This site posed a problem of charge and shape. Its helices and loops were crowded with acidic side chains, interspersed with lysines, an arginine and a few uncharged patches, so a binder had to cover the surface without stranding charges or pressing like against like. The target was a DUF3343 domain-containing protein from Blautia, possibly a single domain of it, and the binder was an antibody Fv. All structures and binding outcomes here were computed, not measured.

Target sequence: MREKNLTVIITFVSTTQAMAMESRGKKTGFEGRIIPVPREISASCGLAWKCGGQNQDTVEKYLSEEDLEYEGIYQILM

Starting Fv: VH: DVQLQESGPSLVKPSQTLSLTCSVTGDSKRTRLWSWIRKFPGNRLEYMGYVIKTGKTYYNPSLKSRISITRDTSKNQYYLDLNSVTTEDTATYYCANGITDYWGQGTLVTVSA VL: DIVLTQSPATLSVTPGNSVSLSCRASQSIFPFLHWYQQKSHESPRLLIKFLAVLESGIPSRFSGSGSGTDFTLSINSVETEDFGMYFCQQDFSSHDTFGGGTKLEIK

Predicted starting complex, target first:
Amino acid sequence: MREKNLTVIITFVSTTQAMAMESRGKKTGFEGRIIPVPREISASCGLAWKCGGQNQDTVEKYLSEEDLEYEGIYQILM
Amino acid sequence: DVQLQESGPSLVKPSQTLSLTCSVTGDSKRTRLWSWIRKFPGNRLEYMGYVIKTGKTYYNPSLKSRISITRDTSKNQYYLDLNSVTTEDTATYYCANGITDYWGQGTLVTVSA
Amino acid sequence: DIVLTQSPATLSVTPGNSVSLSCRASQSIFPFLHWYQQKSHESPRLLIKFLAVLESGIPSRFSGSGSGTDFTLSINSVETEDFGMYFCQQDFSSHDTFGGGTKLEIK
Repeated sequence: MREKNLTVIITFVSTTQAMAMESRGKKTGFEGRIIPVPREISASCGLAWKCGGQNQDTVEKYLSEEDLEYEGIYQILM
Repeated sequence: DVQLQESGPSLVKPSQTLSLTCSVTGDSKRTRLWSWIRKFPGNRLEYMGYVIKTGKTYYNPSLKSRISITRDTSKNQYYLDLNSVTTEDTATYYCANGITDYWGQGTLVTVSA
Repeated sequence: DIVLTQSPATLSVTPGNSVSLSCRASQSIFPFLHWYQQKSHESPRLLIKFLAVLESGIPSRFSGSGSGTDFTLSINSVETEDFGMYFCQQDFSSHDTFGGGTKLEIK
């Protein structure tokens, strides 16, 4: 089997939002990294955050608790 | 700055519904997660539940059949309803905004006949 | 439920000495562990979030560390204002839980 898991992807309205996510994620130890927006979500050139394996409820709570702005949250197989 | 204030009855009879209001003033743009926590006699804290900015709620499984958390964004208030209370629900109830220093002062609710 | 076990239940210390408070989780929750202080007649106060991120306004004598299931709050050179209750909290899952607390009291 090709091992793919639903992965939570966060998209941003601006580079400022993406950098804020990266800064808070690194500081708090929230697993993940900045990636180019996956083509499954958009063909545009932009930045997204690929979460490390946290489910969407955990991610949504984290974004709320850390007061991080974003455009959308997606689950895609990766 | 954000300020939270609990309001509601201090005495509720068994089998009734406990209803509390949390009023939020100040910079409400920083309120992202609205939660209720209670402290029992003996210093035990219990996280009751929360609602996030999307309107999605979570309730403590031990309370799931009895608890409702709602909000009115136009009034900048959120609410706790706890049904069918017993004397074991006697506690100080706090509203809080996420993992922050934004806690209400707490309100003691006594459940007694 | 994720159970958080705090020890000791009571810790007596002379001001000026350093202490460590323990919180153990029933499963791995890293880094979703937070520390609160509650003094008599006050609401809880967030000290540290995500193991080691010190909240604004909290003295640098407070620090946090840990891994997986074992977490520590350290207070260097305890001051009289530090006496009170300390609670750990996890939010690894949507079902948040608190530890039973440690009372820090004057020796």

Numbering ran sequentially along each chain. Binder residues carry a VH or VL label, and all others belong to the target. Each mutant was compared with the parent sequence, meaning the best design up to that point.

## Mutant 1: VL 50 and 93

VL phenylalanine 50 was changed to glutamate, and VL serine 93 to threonine. The ring had rested against Thr28, Tyr62 and Glu66, while the serine only grazed Lys61. The variant was predicted to bind the target far worse, and no reliable pose emerged. A carboxylate near Glu66 would plausibly be repelled, though the two mutations were not separated.

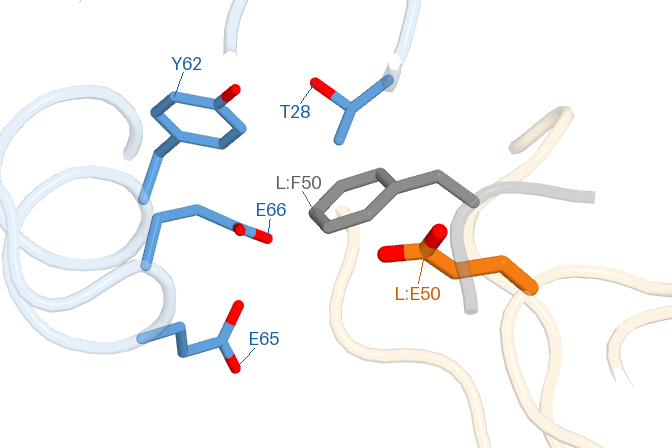
VL phenylalanine 50 to glutamate near Thr28, Tyr62, Glu65 and Glu66, with the old side chain gray, the new one orange and target residues blue. Only one of the repeated predictions is pictured each time, with dashes for its possible hydrogen bonds; some don't hold up in repeat predictions, and the text doesn't count them.

## Mutant 2: VH 50 and VL 50

VH tyrosine 50, which lay against Lys61, became phenylalanine, and VL phenylalanine 50, on Thr28, Tyr62 and Glu66, became leucine. Applied to this binder, the pair was predicted to be highly detrimental. The complex again had no dependable arrangement. Either the missing hydroxyl or the missing ring could have been responsible.

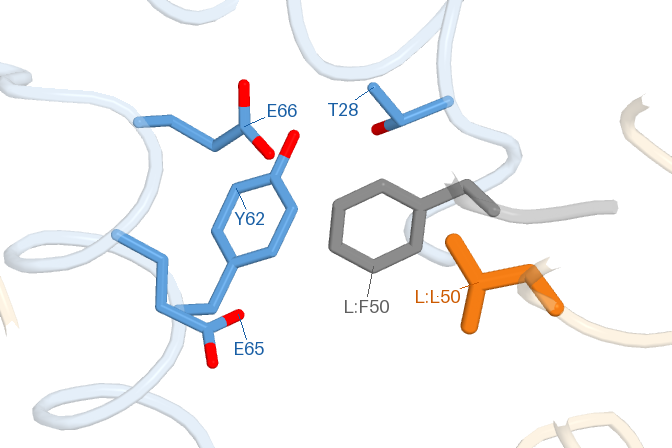
VL phenylalanine 50 to leucine, shown with Thr28, Tyr62, Glu65 and Glu66.

## Mutant 3: VH 32

VH arginine 32, in CDR-H1 against Ser64 and Asp67, was changed to lysine. In the computational screen, this was predicted to leave binding about unchanged. The lysine formed a salt bridge with Asp67, and VL Phe32 gained contact with Gln54. Trading packing for an ion pair seemed an even exchange, and the mutation was not kept.

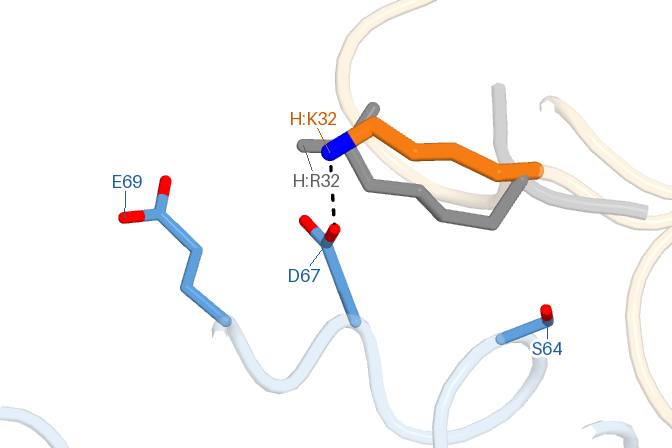
VH arginine 32 to lysine, shown with Ser64, Asp67 and Glu69.

## Mutant 4: VL 50

Here VL phenylalanine 50 to leucine was examined alone, at the CDR-L2 contact with Thr28, Tyr62 and Glu66. Predicted binding was greatly diminished, and the Fv found no convincing placement. This mutation was therefore enough to account for mutant 2. Hydrophobicity alone apparently could not replace the broad, flat ring.

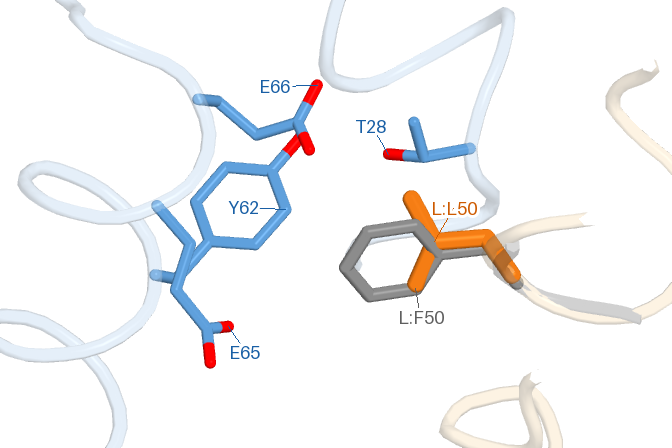
VL phenylalanine 50 to leucine, overlaid on the parent's pose with Thr28, Tyr62, Glu65 and Glu66.

## Mutant 5: VH 33 and VL 91

VH leucine 33 and VL aspartate 91 were both changed to histidine. The leucine had covered Lys61, Ser64 and Glu65, and the aspartate sat close to the like charge of Glu65. The predicted change in binding was a decrease. VL His91 packed against and hydrogen-bonded to Lys61 and Glu65, and VH Tyr58 bonded to Glu60, but VH His33 retained only Glu65. The new polar contacts may not have repaid the lost leucine packing.

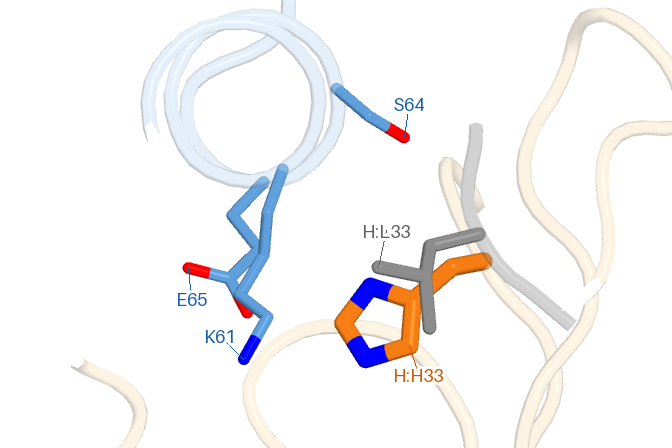
VH leucine 33 to histidine, shown with Lys61, Ser64 and Glu65.

## Mutant 6: VH 29 and VL 31

VH lysine 29, which brushed Asp67, and VL proline 31, which sat on Gly29, each became histidine. The variant's predicted affinity decreased. VH His29 made no lasting contact, VL His31 only skimmed Gly29 and Glu31, and VL Val53 lost Lys27. The compact proline may have suited this target loop better, although losing a positive charge near Asp67 could also have mattered.

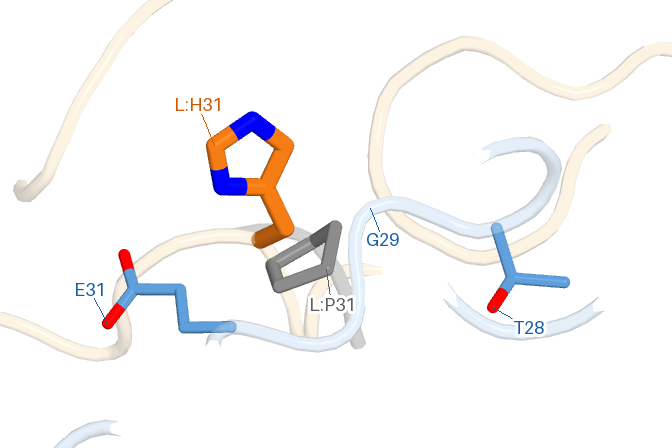
VL proline 31 to histidine, shown with Thr28, Gly29 and Glu31.

## Mutant 7: VH 100 and VL 91

VH threonine 100, without steady target contact, became alanine, and VL aspartate 91, near Glu65, became serine. This variant was predicted to bind better and became the parent sequence. VH Ala100 stayed off the target, and VL Ser91 lightly touched Lys61 and Glu65. Relief of repulsion with Glu65 was the likeliest explanation, though an indirect effect of the alanine on CDR-H3 remained possible.

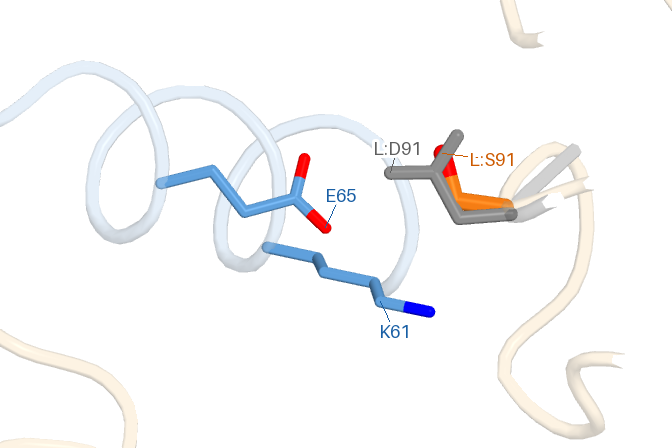
VL aspartate 91 to serine, shown with Lys61 and Glu65.

## Mutant 8: VL 50 and 94

VL phenylalanine 50 to leucine, at the Thr28, Tyr62 and Glu66 patch, was combined with VL serine 94 to arginine, where the serine had grazed Asp57. On the new parent sequence, the pair was predicted to be severely detrimental. No trustworthy pose was obtained. The leucine probably dominated, as it had done alone, and any attraction between arginine and Asp57 did not rescue it.

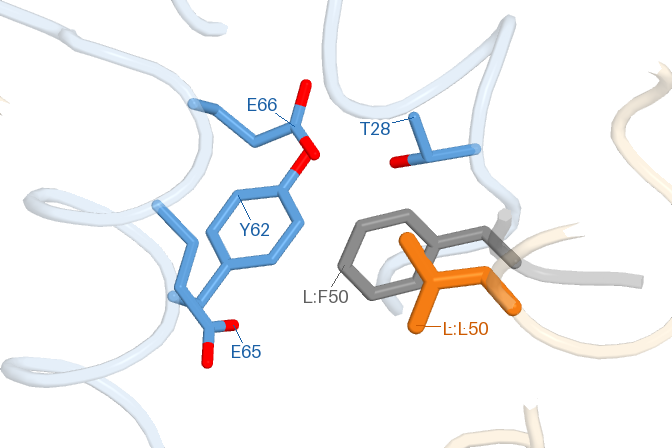
VL phenylalanine 50 to leucine beside Thr28, Tyr62, Glu65 and Glu66.

## Mutant 9: VH 56 and VL 50

VH lysine 56, salt-bridged to Asp57 and Glu60, became asparagine, and VL phenylalanine 50, on Thr28, Tyr62 and Glu66, became glutamine. The screen predicted weaker binding. VH Asn56 hydrogen-bonded to Glu60, and VL Gln50 packed on Thr28 and bonded to its backbone. VH Arg32 and VH Lys53 gained contacts, but VH Leu33 lost Ser64 and VH Tyr58 lost Asp57.

Unlike with leucine, a pose survived, perhaps helped by the glutamine's backbone bond. The decline could have come from the lost ion pairs, the lost packing on Tyr62, or both.

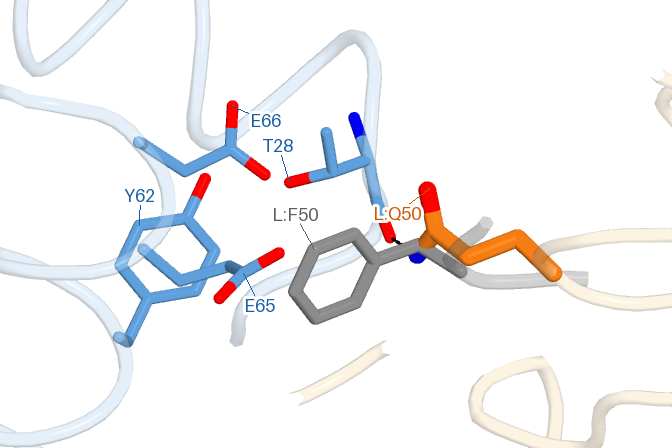
VL phenylalanine 50 to glutamine, shown with Thr28, Tyr62, Glu65 and Glu66.

## Mutant 10: VH 32

Here VH arginine 32 to lysine was examined on the current parent sequence, in which the arginine formed a salt bridge with Asp67. Predicted binding was enhanced, and the mutation was carried forward. The lysine kept the bridge, packed on Asp67 and made a backbone-to-backbone hydrogen bond with Ser64. VH Thr31 and the VH Ile99 backbone engaged Glu65, whose nearby like charge was now VH Asp101 instead of VL Asp96.

The slimmer side chain may have let CDR-H1 settle closer. Since the same mutation had been neutral in mutant 3, its value appeared to depend on the surrounding sequence.

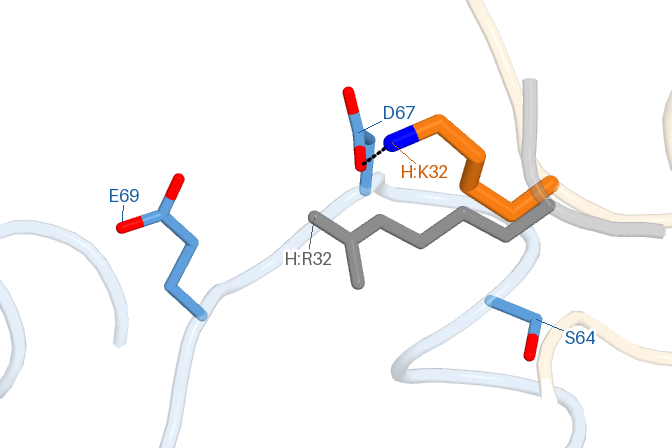
VH arginine 32 to lysine beside Ser64, Asp67 and Glu69.

## Mutant 11: VL 91 and 94

VL serine 91, now making a backbone hydrogen bond with Lys61, became alanine. VL serine 94, lightly touching Asp57 and Lys61, became tryptophan. The computed change in binding was a large decrease. VL Trp94 packed on Asp57, but VL Ala91 lost the bond, and VL Asp96 again neared Glu65. VH Thr31 lost Glu65, and VH Lys32 and VH Ile52 lost Ser64. The bulky indole may have shifted the Fv, although the missing serine hydroxyl could have contributed.

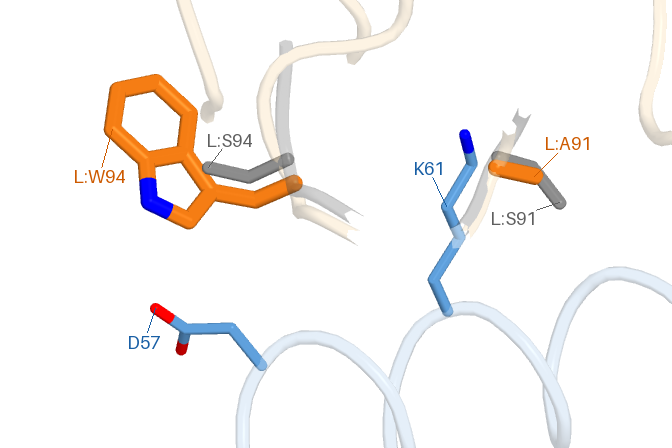
VL serine 94 to tryptophan and VL serine 91 to alanine, shown with Asp57 and Lys61.

## Mutant 12: VH 52

VH isoleucine 52, in CDR-H2 against Glu60 and Ser64, was changed to histidine. The variant's predicted affinity fell sharply. The histidine hydrogen-bonded to Ser64 and VL Phe32 reached Tyr62, but the isoleucine's packing was gone. VH Thr31 also lost Glu65, VH Lys32 its bond to Ser64, and VH Leu33 its contact with Lys61. A polar ring apparently fitted poorly on this helix and unsettled neighboring CDR-H1.

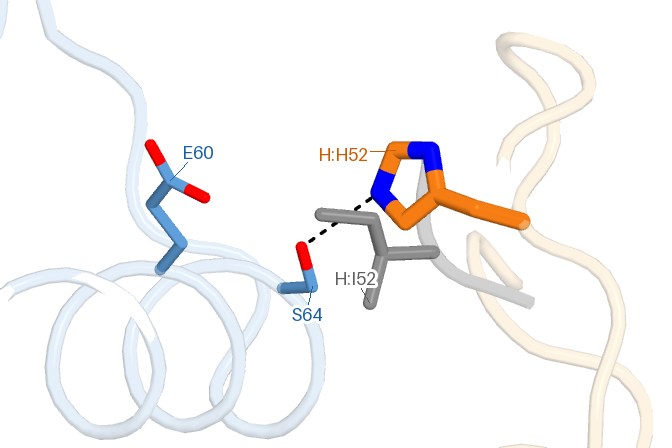
VH isoleucine 52 to histidine, shown with Glu60 and Ser64.

## Mutant 13: VH 54 and VL 92

VH threonine 54, with no stable target contact, became serine, and VL phenylalanine 92, which made a backbone hydrogen bond with Thr58, became leucine. The variant was predicted to bind better and became the parent sequence. VL Leu92 kept the bond, and VH Ser54 remained off the target. The only new interaction placed VL Lys49 near the like charge of Arg24, so the contacts did not explain the gain.

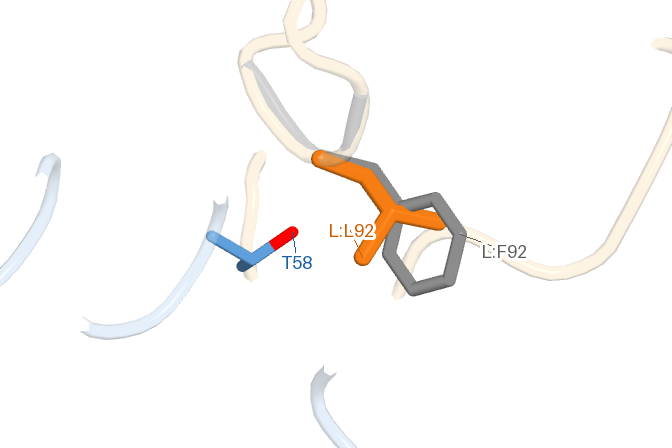
VL phenylalanine 92 to leucine, shown with Thr58.

## Mutant 14: VL 31 and 51

VL proline 31, resting on Thr28 and Gly29, became valine, and VL leucine 51, which had no steady contact, became isoleucine. Together they were predicted to be detrimental to binding. VL Val31 touched only Gly29, and VL Ile51 stayed clear of the target. VL Phe32 lost Gln54, while VL Lys49 and VL Phe50 lost Glu65. As in mutant 6, proline's shape or rigidity may have mattered, but neither mutant isolated it.

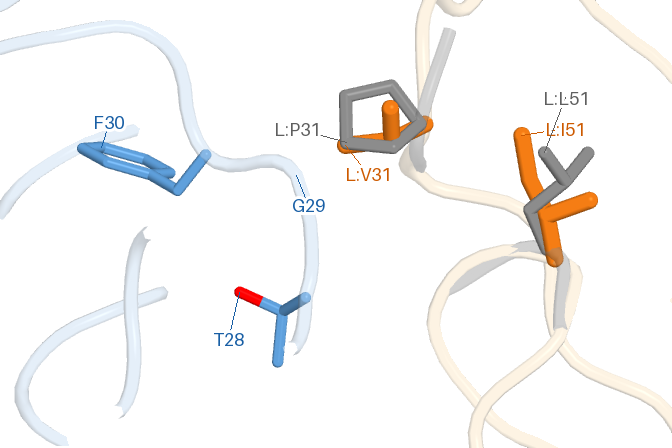
VL proline 31 to valine and VL leucine 51 to isoleucine, shown with Thr28, Gly29 and Phe30.

## Mutant 15: VH 98

VH glycine 98, in CDR-H3 and just touching Glu65, was changed to proline. The screen predicted essentially unchanged binding, and the parent sequence was retained. The proline made no steady contact. Around Glu65, VH Leu33 gained packing, VH Ile99 lost its backbone bond, and VL Asp96 replaced VH Asp101 as the nearby acid. VL Phe32 lost Gln54. Gains and losses seemed to cancel.

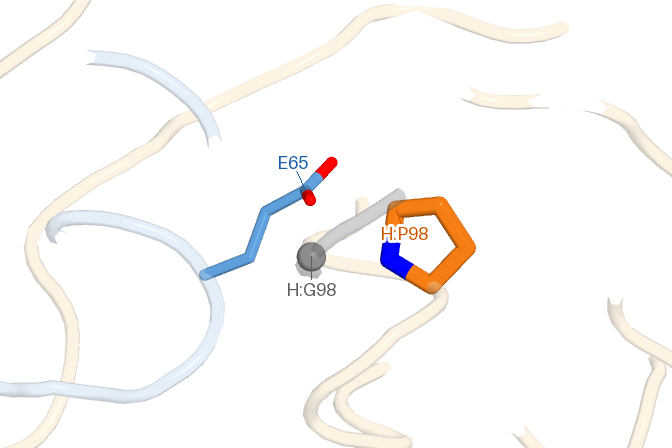
VH glycine 98 to proline, shown with Glu65.

## Mutant 16: VH 52

Here VH isoleucine 52, packed against Glu60 and Ser64, was changed to asparagine. Predicted binding was diminished. The asparagine scarcely reached Ser64, and VH Lys32 lost its packing on Asp67. Together with the histidine result, this suggested that the position needed nonpolar bulk more than a hydrogen-bonding group.

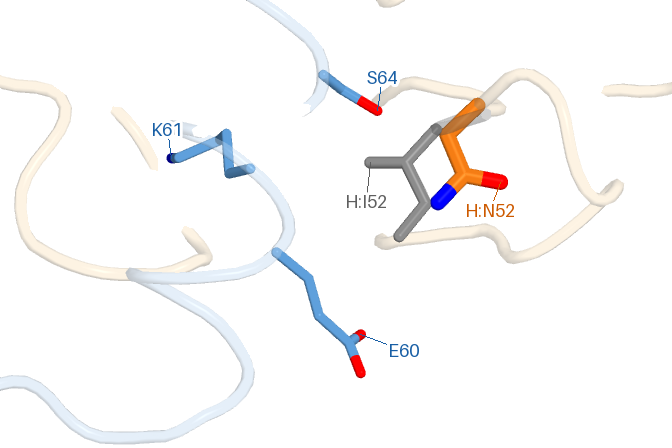
VH isoleucine 52 to asparagine, shown with Glu60, Lys61 and Ser64.

## The final design and the target's preferences

Mutant 13 was the best design overall, with a confidently modelled interface and far better predicted binding than the start. In VH it carried arginine 32 to lysine, threonine 54 to serine and threonine 100 to alanine. In VL it carried aspartate 91 to serine and phenylalanine 92 to leucine.

Final Fv: VH: DVQLQESGPSLVKPSQTLSLTCSVTGDSKRTKLWSWIRKFPGNRLEYMGYVIKSGKTYYNPSLKSRISITRDTSKNQYYLDLNSVTTEDTATYYCANGIADYWGQGTLVTVSA VL: DIVLTQSPATLSVTPGNSVSLSCRASQSIFPFLHWYQQKSHESPRLLIKFLAVLESGIPSRFSGSGSGTDFTLSINSVETEDFGMYFCQQSLSSHDTFGGGTKLEIK

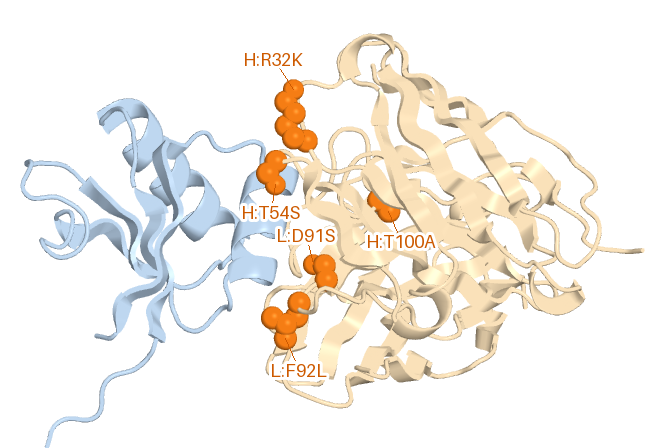
The final complex, with the target pale blue, the binder pale orange and side chains that differ from the start as orange spheres.

The predictions favored shape-matched nonpolar side chains even on this charged surface. The clearest cases were phenylalanine at VL 50, over Thr28 and Tyr62, and isoleucine at VH 52, over Glu60 and Ser64. Paired mutations gave weaker support to leucine at VH 33 and proline at VL 31.

Around that packing, the favored design placed lysines near target acids: VH Lys32 by Asp67, VH Lys53 by Glu69, VH Lys56 by Glu60, and VL Lys49 by Glu65 and Glu66. VL Asp96 paired with Lys61. Small, neutral VL Ser91 sat where an acid had faced Glu65, and VL 91 to 93 made backbone hydrogen bonds with Thr58 and Lys61, with no need for a ring at VL 92.

The predictions argued against giving up the VL 50 ring or putting polar residues at VH 52 and, less certainly, against an acid at VL 91 or great bulk at VL 94. New hydrogen bonds did not improve predicted binding when they came at the cost of established packing.